The target is a DUF5666 domain-containing protein from Haladaptatus.

Target sequence: MTLVQTLGDVELGERIRMTVDGDSTIEGEATPVDYDPEERLRVEIDGEEDSRVRRDVRADRKNGDWTTPKVRRYTPNQGDWAVRGVVTDVRIEER

Starting nanobody (VHH), with residues numbered sequentially along the chain: EVQLVESGGGLVQPGGSLRLSCAASGVTGNIILRGWFRQAPGKGREFVATHTDDGTYDRTNYADSVKGRFTISRDNAGNSVYLQMNSLRAEDTAVYYCLFFVEEGVSGGVNYLYWGQGTQVTVSS

Co-folded model of the target and the binder:
């Protein structure tokens, strides 16, 4: 399965583990999942100590092609999402 | 068939320099990440450096242990990646592996991670 398909199949409350930029590991509970197979994928990842800081994974479909999913981070003082890396692997952790 | 070939390893004294090269052939997609990992005897594979560039996102990352001493770079075509290693230390002794992360497929979202065979770097006085 592709990275987009794997992330798009994540159910609310499942834990995901991602490798970012070939090095870093990010893991957490997925909520919510916003997946439109023709337009976009967005999965928010819980697990930040500061509840005002958010993380998600986003990919977009442009001209029929998906971009590679990227991890983004939102901080209140910036007021926008910033790309923090490219997802290079995803695993869904069953409970 | 994608093949990655490393070169430039060898024996060097502490404080010396080496430049590693990795050439890719057979790549038909977009290479969006190029990097180097290393493995010392009896240890797991360790992150060294990556350069991610997909045309809109551009970021270079280094392991703390090599920052300021190692520099990752690439050729203009992007099919080769390099690691300039300066101020080498005994703890840098390892087999160094290059990797490419490639975005392929007509619809996107298909990614492959390719590894080289490795090149030995030995830092010894």
């Amino acid at each position: 399965m592709t990275l987009v398909q794997t992330l798009g199949d994540v159910e609310l409350g499942e834990r995901i583990r991602m490798t970012v930029d070939g090095d870093s590991t990010i893991e957490g509970e997925a909520t919510p999942v916003d997946y439109d197979p023709e337009e976009r994928l967005r999965v928010e990842i819980d697990g930040e100590e500061d509840s005002r800081v958010r993380r998600d994974v986003r990919a977009d479909r442009k001209n029929g092609d998906w971009t590679t999913p990227k991890v983004r981070r939102y901080t209140p003082n910036q007021g926008d999402w910033a790309v923090r890396g490219v997802v290079t692997d995803v695993r869904i952790e069953e409970r | 068939e994608v093949q990655l070939v490393e070169s430039g390893g060898g024996l060097v004294q502490p404080g010396g320099s080496l430049r590693l090269s990795c050439a890719a052939s057979g790549v038909t997609g977009n290479i969006i990440l190029r990097g180097w990992f290393r493995q010392a005897p009896g240890k797991g594979r360790e992150f060294v450096a990556t350069h991610t560039d997909d045309g809109t996102y551009d970021r270079t990352n280094y392991a703390d242990s090599v920052k300021g001493r190692f520099t990752i770079s690439r050729d203009n075509a992007g099919n080769s990646v390099y690691l300039q290693m300066n101020s080498l230390r005994a703890e840098d002794t390892a087999v160094y592996y290059c990797l490419f992360f490639v975005e392929e497929g007509v619809s996107g979202g298909v990614n492959y991670l390719y590894w080289g065979q490795g090149t030995q770097v030995t830092v010894s006085s």

All structures and binding outcomes here are computer predictions, and none has been checked by experiment.

## Variant 1: D54W

What does D54W do in the binder's CDR2?

Predicted affinity is lower. D54 forms a salt bridge with target K70, which tryptophan cannot make. The variant yields no dependable binding pose, so the effects of lost charge and added bulk cannot be separated. The starting design remains the parent sequence.

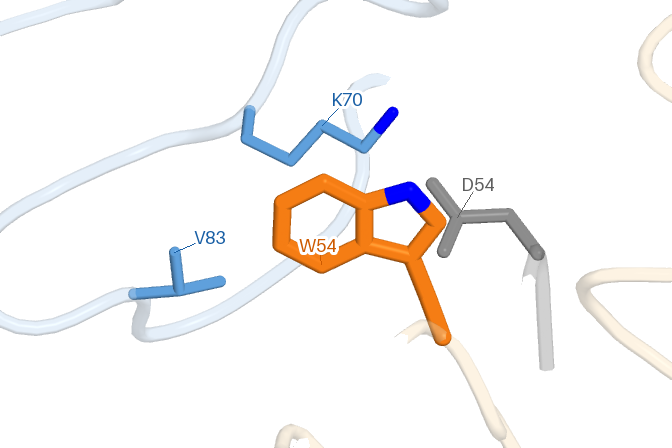
D54W near target K70 and V83, with the old side chain gray, the new one orange and target residues blue. Each close-up shows one of several predicted models, with close polar atoms joined by dashes; only those that persist from model to model count as bonds in the text.

## Variant 2: D54Y

How does D54Y fare at the same position?

Predicted affinity is much higher, and this becomes the parent sequence. In place of the salt bridge, Y54 hydrogen-bonds to the backbone of target T68 and packs against T68, K70 and V86, although binder Y57 loses its packing on V86. A ring tipped with a hydroxyl probably suits this patch by covering nonpolar surface while reaching a backbone partner.

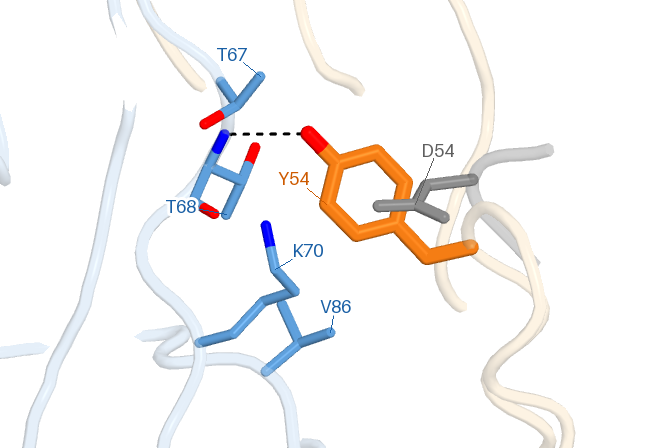
D54Y with target T67, T68, K70 and V86.

## Variant 3: N111D

What follows from N111D in CDR3?

Predicted affinity is far lower. N111 rests against target L3 and hydrogen-bonds to T68, whereas D111 only grazes T2 and L3. Binder E103 gains a salt bridge to target K70, but Y54 loses its hold on T68 and V86. Aspartate's side chain cannot donate a hydrogen bond, which may unsettle the contacts around T68.

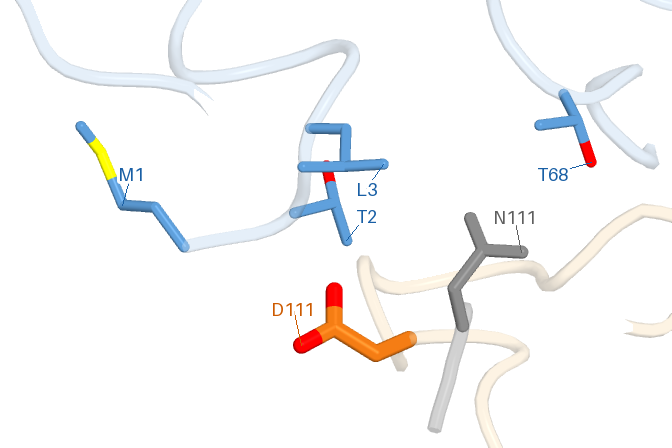
N111D with target M1, T2, L3 and T68.

## Variant 4: N111I

What about a nonpolar residue there, N111I?

This gives a much lower predicted affinity. Isoleucine still packs against target L3 but cannot hydrogen-bond to T68. Binder I32 also loses contact with T68, and T50 its bond to the D21 backbone, while T52 and F101 gain packing on target D21 and G22, respectively. Both replacements of N111 give up the T68 bond, suggesting that the amide matters, and N111 stays.

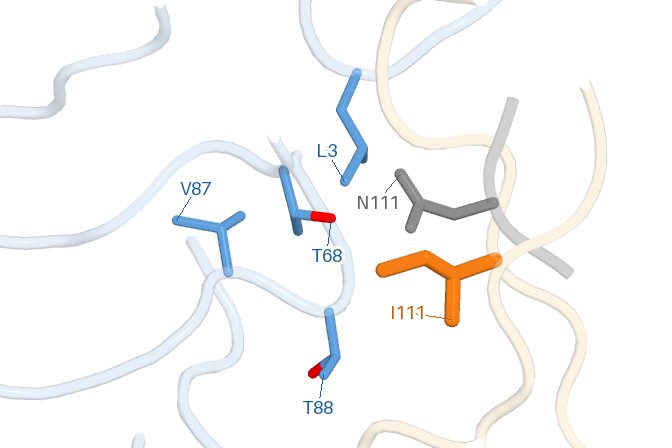
N111I with target L3, T68, V87 and T88.

## Variant 5: R59Q

What is the effect of R59Q in CDR2?

Predicted affinity is essentially unchanged. In the parent sequence, R59 only brushes target D21 and R84, and Q59 only brushes D21. Removing the positive charge probably matters little because the side chain is so loosely engaged. R59 is retained.

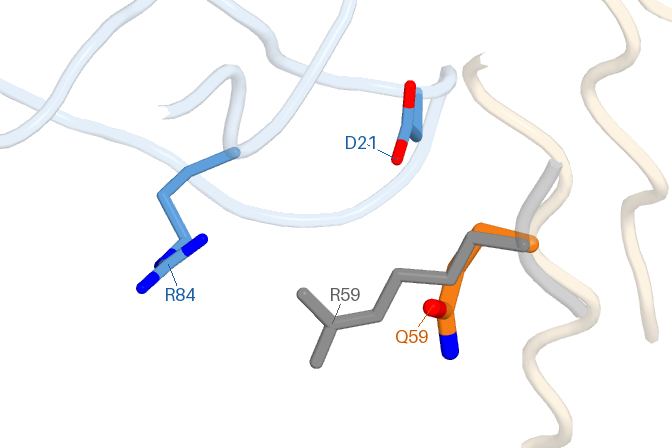
R59Q with target D21 and R84.

## Variant 6: T50N

How does the CDR2 replacement T50N compare?

The variant matches the parent sequence in predicted affinity and is not adopted. N50 keeps threonine's hydrogen bond to the backbone of target D21 and adds one to D23. Binder R59 gains salt bridges to both aspartates, and N61 bonds to D23. These extra polar contacts may only repay the cost of displacing water.

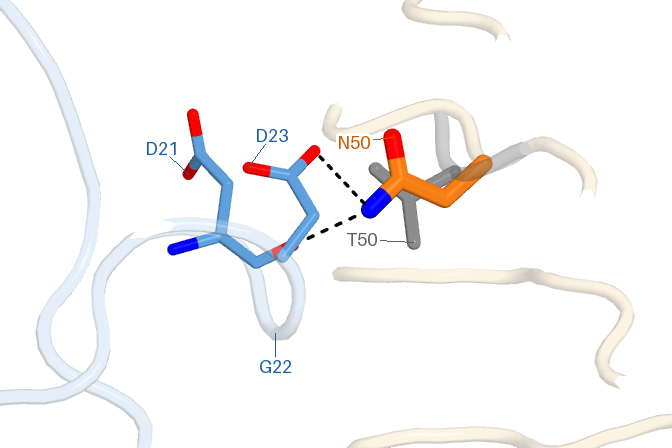
T50N with target D21, G22 and D23.

## Variant 7: F101L

What happens with F101L in CDR3?

Predicted affinity ends up far lower, so F101 stays. The phenylalanine lies against target T88, but leucine packs on T68 and V86 instead. Binder I32 gains contact with V86, and E103 with T67 and K70, while Y54 loses its bond to T68 and its packing on T68 and V86. The aromatic ring may help hold the interface in an arrangement that suits Y54.

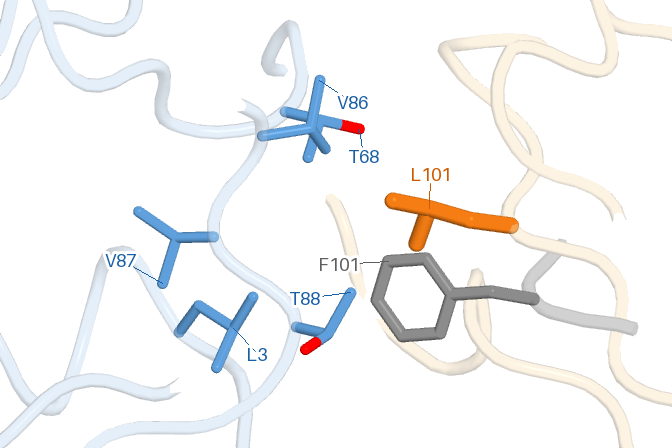
F101L with target L3, T68, V86, V87 and T88.

## Variant 8: R59N

Where does R59N leave the design?

Predicted affinity stays about level. Asparagine turns arginine's glancing contacts with target D21 and R84 into a hydrogen bond to D21, with no evident gain. Position 59 seems indifferent among the polar residues tried, and the parent sequence keeps R59.

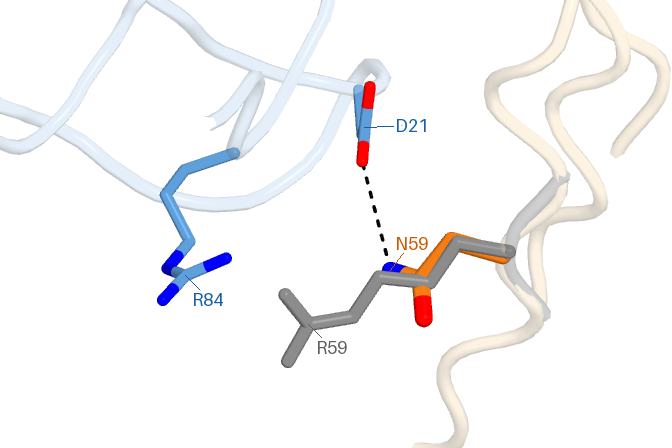
R59N with target D21 and R84.

## Variant 9: Y54N

What does Y54N do in CDR2?

Predicted affinity is much lower, and the variant cannot be placed reliably on the target. Asparagine is probably too short and polar to reproduce tyrosine's bond to the target T68 backbone together with its packing on T68, K70 and V86. Y54 remains.

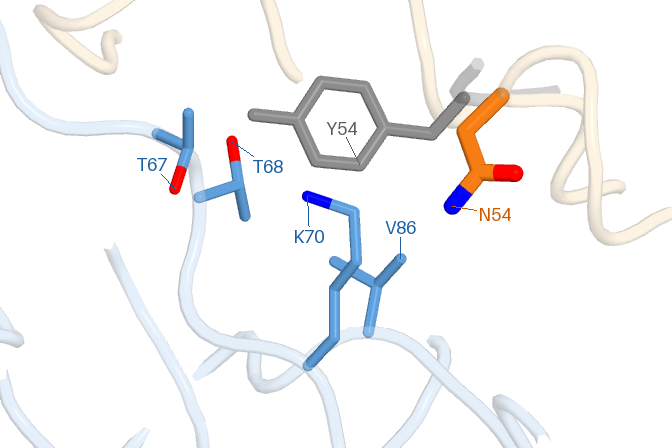
Y54N with target T67, T68, K70 and V86.

## Variant 10: T52H

How does T52H, also in CDR2, turn out?

The result is a far lower predicted affinity, and the replacement is dropped. T52 hydrogen-bonds to target D21 and packs against V86. No trustworthy pose emerges with histidine, so its contacts are unknown, but the ring may be too bulky for the space between those residues.

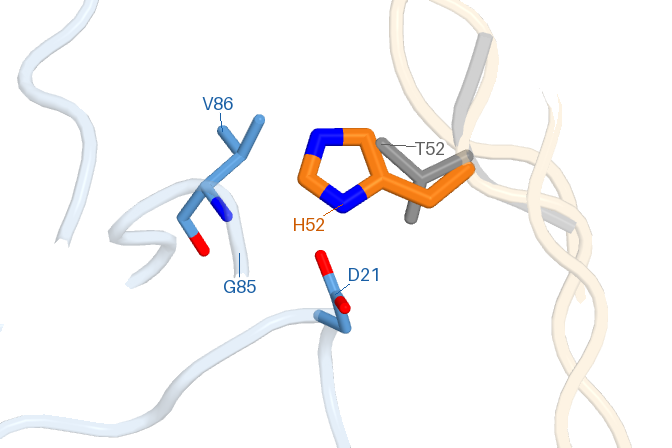
T52H, laid onto the parent sequence's pose, with target D21, G85 and V86.

## Variant 11: T52V

And what comes of T52V?

Predicted affinity is higher, making this the new parent sequence. Valine has nearly threonine's shape, with a methyl replacing the hydroxyl. It gives up the hydrogen bond to target D21 and packs against both D21 and V86, while binder N61 picks up a bond to D21 and contact with D23. A compact fit appears to matter more here than the hydroxyl.

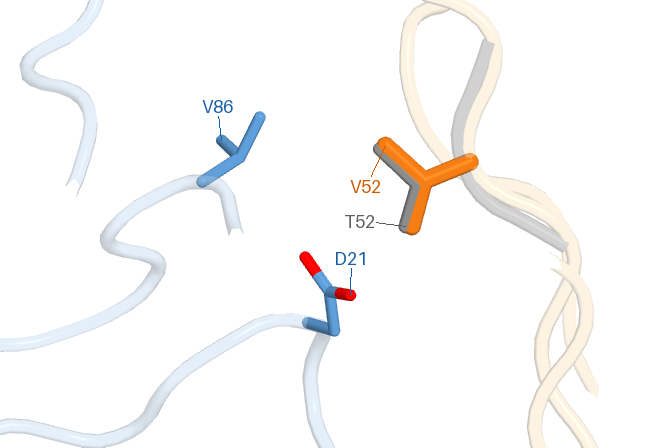
T52V with target D21 and V86.

## Variant 12: S107G

What does S107G change in CDR3?

Predicted affinity holds about steady, and S107 is kept. Serine and glycine both hydrogen-bond to target D65 through their own backbone, which likely explains why the side chain makes little difference.

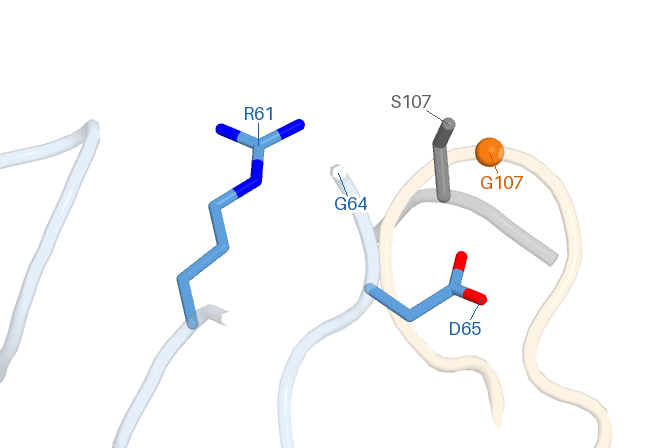
S107G with target R61, G64 and D65.

## Variant 13: Y54E

How does an acidic residue at position 54, Y54E, perform?

It leaves predicted affinity far lower, and Y54 stays. Glutamate forms a salt bridge with target K70 and still packs against K70 and V86, but lacks tyrosine's hydrogen bond and packing at T68. Pairing with the lysine seems a poor substitute for those contacts, consistent with the earlier move from aspartate to tyrosine.

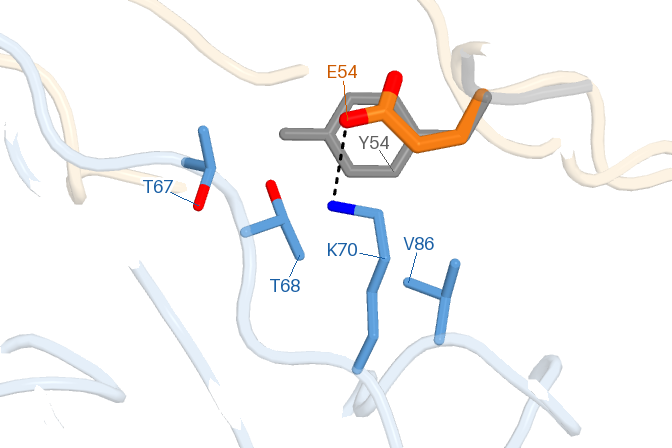
Y54E with target T67, T68, K70 and V86.

## Variant 14: G105R

What results from G105R in CDR3?

The variant has higher predicted affinity and becomes the parent sequence. Arginine, like the glycine before it, hardly reaches target D65, so its own contacts do not explain the gain. Elsewhere, binder G108 forms a backbone-to-backbone hydrogen bond with target W66, V110 packs on T2, and N111 packs on T68. Replacing a flexible glycine may help settle the loop against the target.

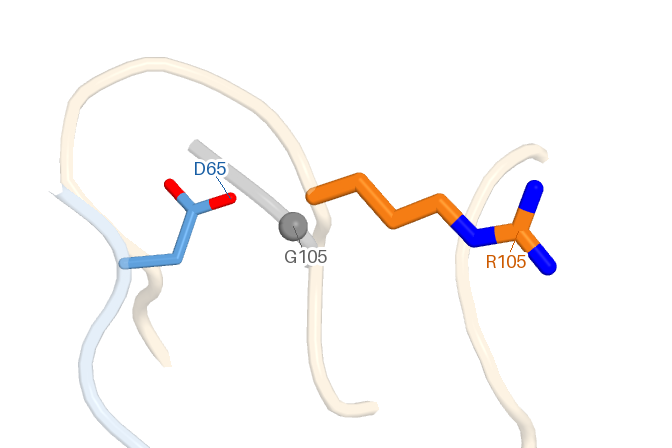
G105R with target D65.

## Variant 15: Y54A

What happens when Y54A trims the side chain to a methyl?

Predicted affinity is lower, so tyrosine is retained. Alanine loses the contacts with target T68 and only skims K70 and V86. The decline is milder than with asparagine or glutamate, although those were made in earlier parent sequences. A poorly matched polar group may cost more here than a gap.

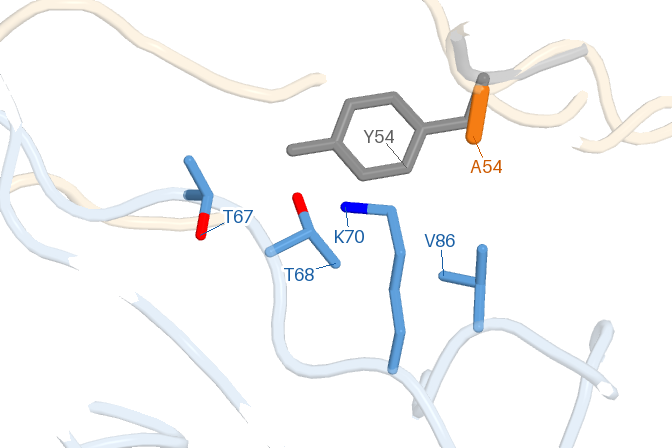
Y54A with target T67, T68, K70 and V86.

## Variant 16: V110I

How does V110I in CDR3 affect the design?

Predicted affinity is about the same, and V110 stays. Valine packs against target T2, while the slightly larger isoleucine makes only marginal contact. This interaction at the target's N-terminus probably contributes little.

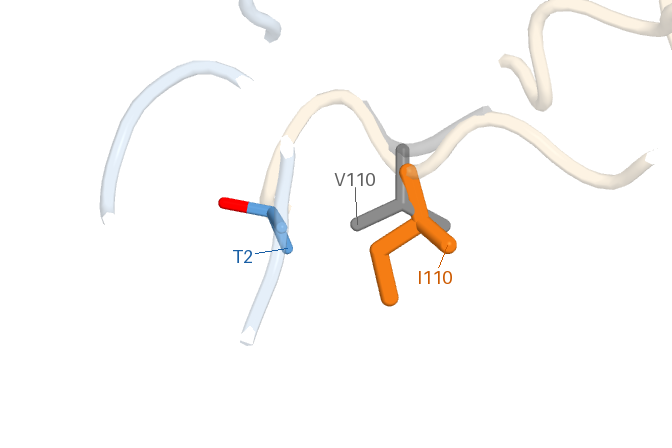
V110I with target T2.

## What this target wants from a binder

The best design overall carries T52V, D54Y and G105R, with a confidently modelled interface and a predicted affinity far higher than the starting design's.

Final sequence: EVQLVESGGGLVQPGGSLRLSCAASGVTGNIILRGWFRQAPGKGREFVATHVDYGTYDRTNYADSVKGRFTISRDNAGNSVYLQMNSLRAEDTAVYYCLFFVEERVSGGVNYLYWGQGTQVTVSS

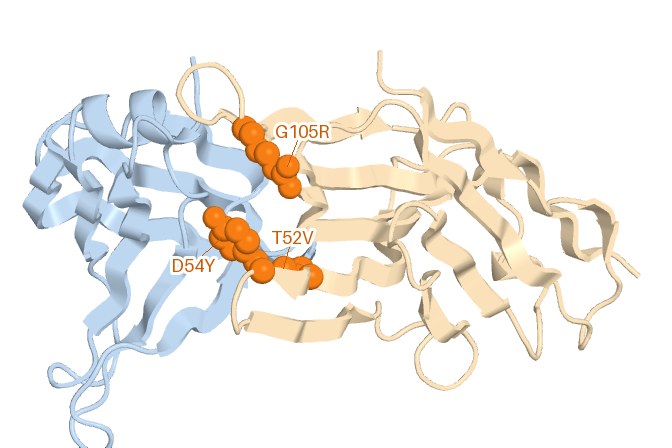
The final complex, with the target pale blue, the binder pale orange and the side chains that differ from the start as orange spheres.

The predictions favor a binder that engages target T68 from several sides while covering V86 and D21. In CDR2, they favor tyrosine at position 54, for its packing and its bond to the T68 backbone, and compact, nonpolar valine at 52, between D21 and V86. In CDR3, they favor aromatic F101 against T88, the N111 amide bonded to T68, and arginine over glycine at 105, apparently for an indirect reason.

Other contacts go untested. Binder I32 and E103 also meet T68, L33 and Y57 meet D21, Y57 lies along target V83 to G85, and framework F47 and N61 rest on D23.

The predictions argue against histidine at 52, leucine at 101, aspartate or isoleucine at 111, and every tested alternative to tyrosine at 54, including acids that pair with K70. The replacements tried at 50, 59, 107 and 110 make little difference, and extra polar contacts to target D21 and D23 do not by themselves raise predicted affinity.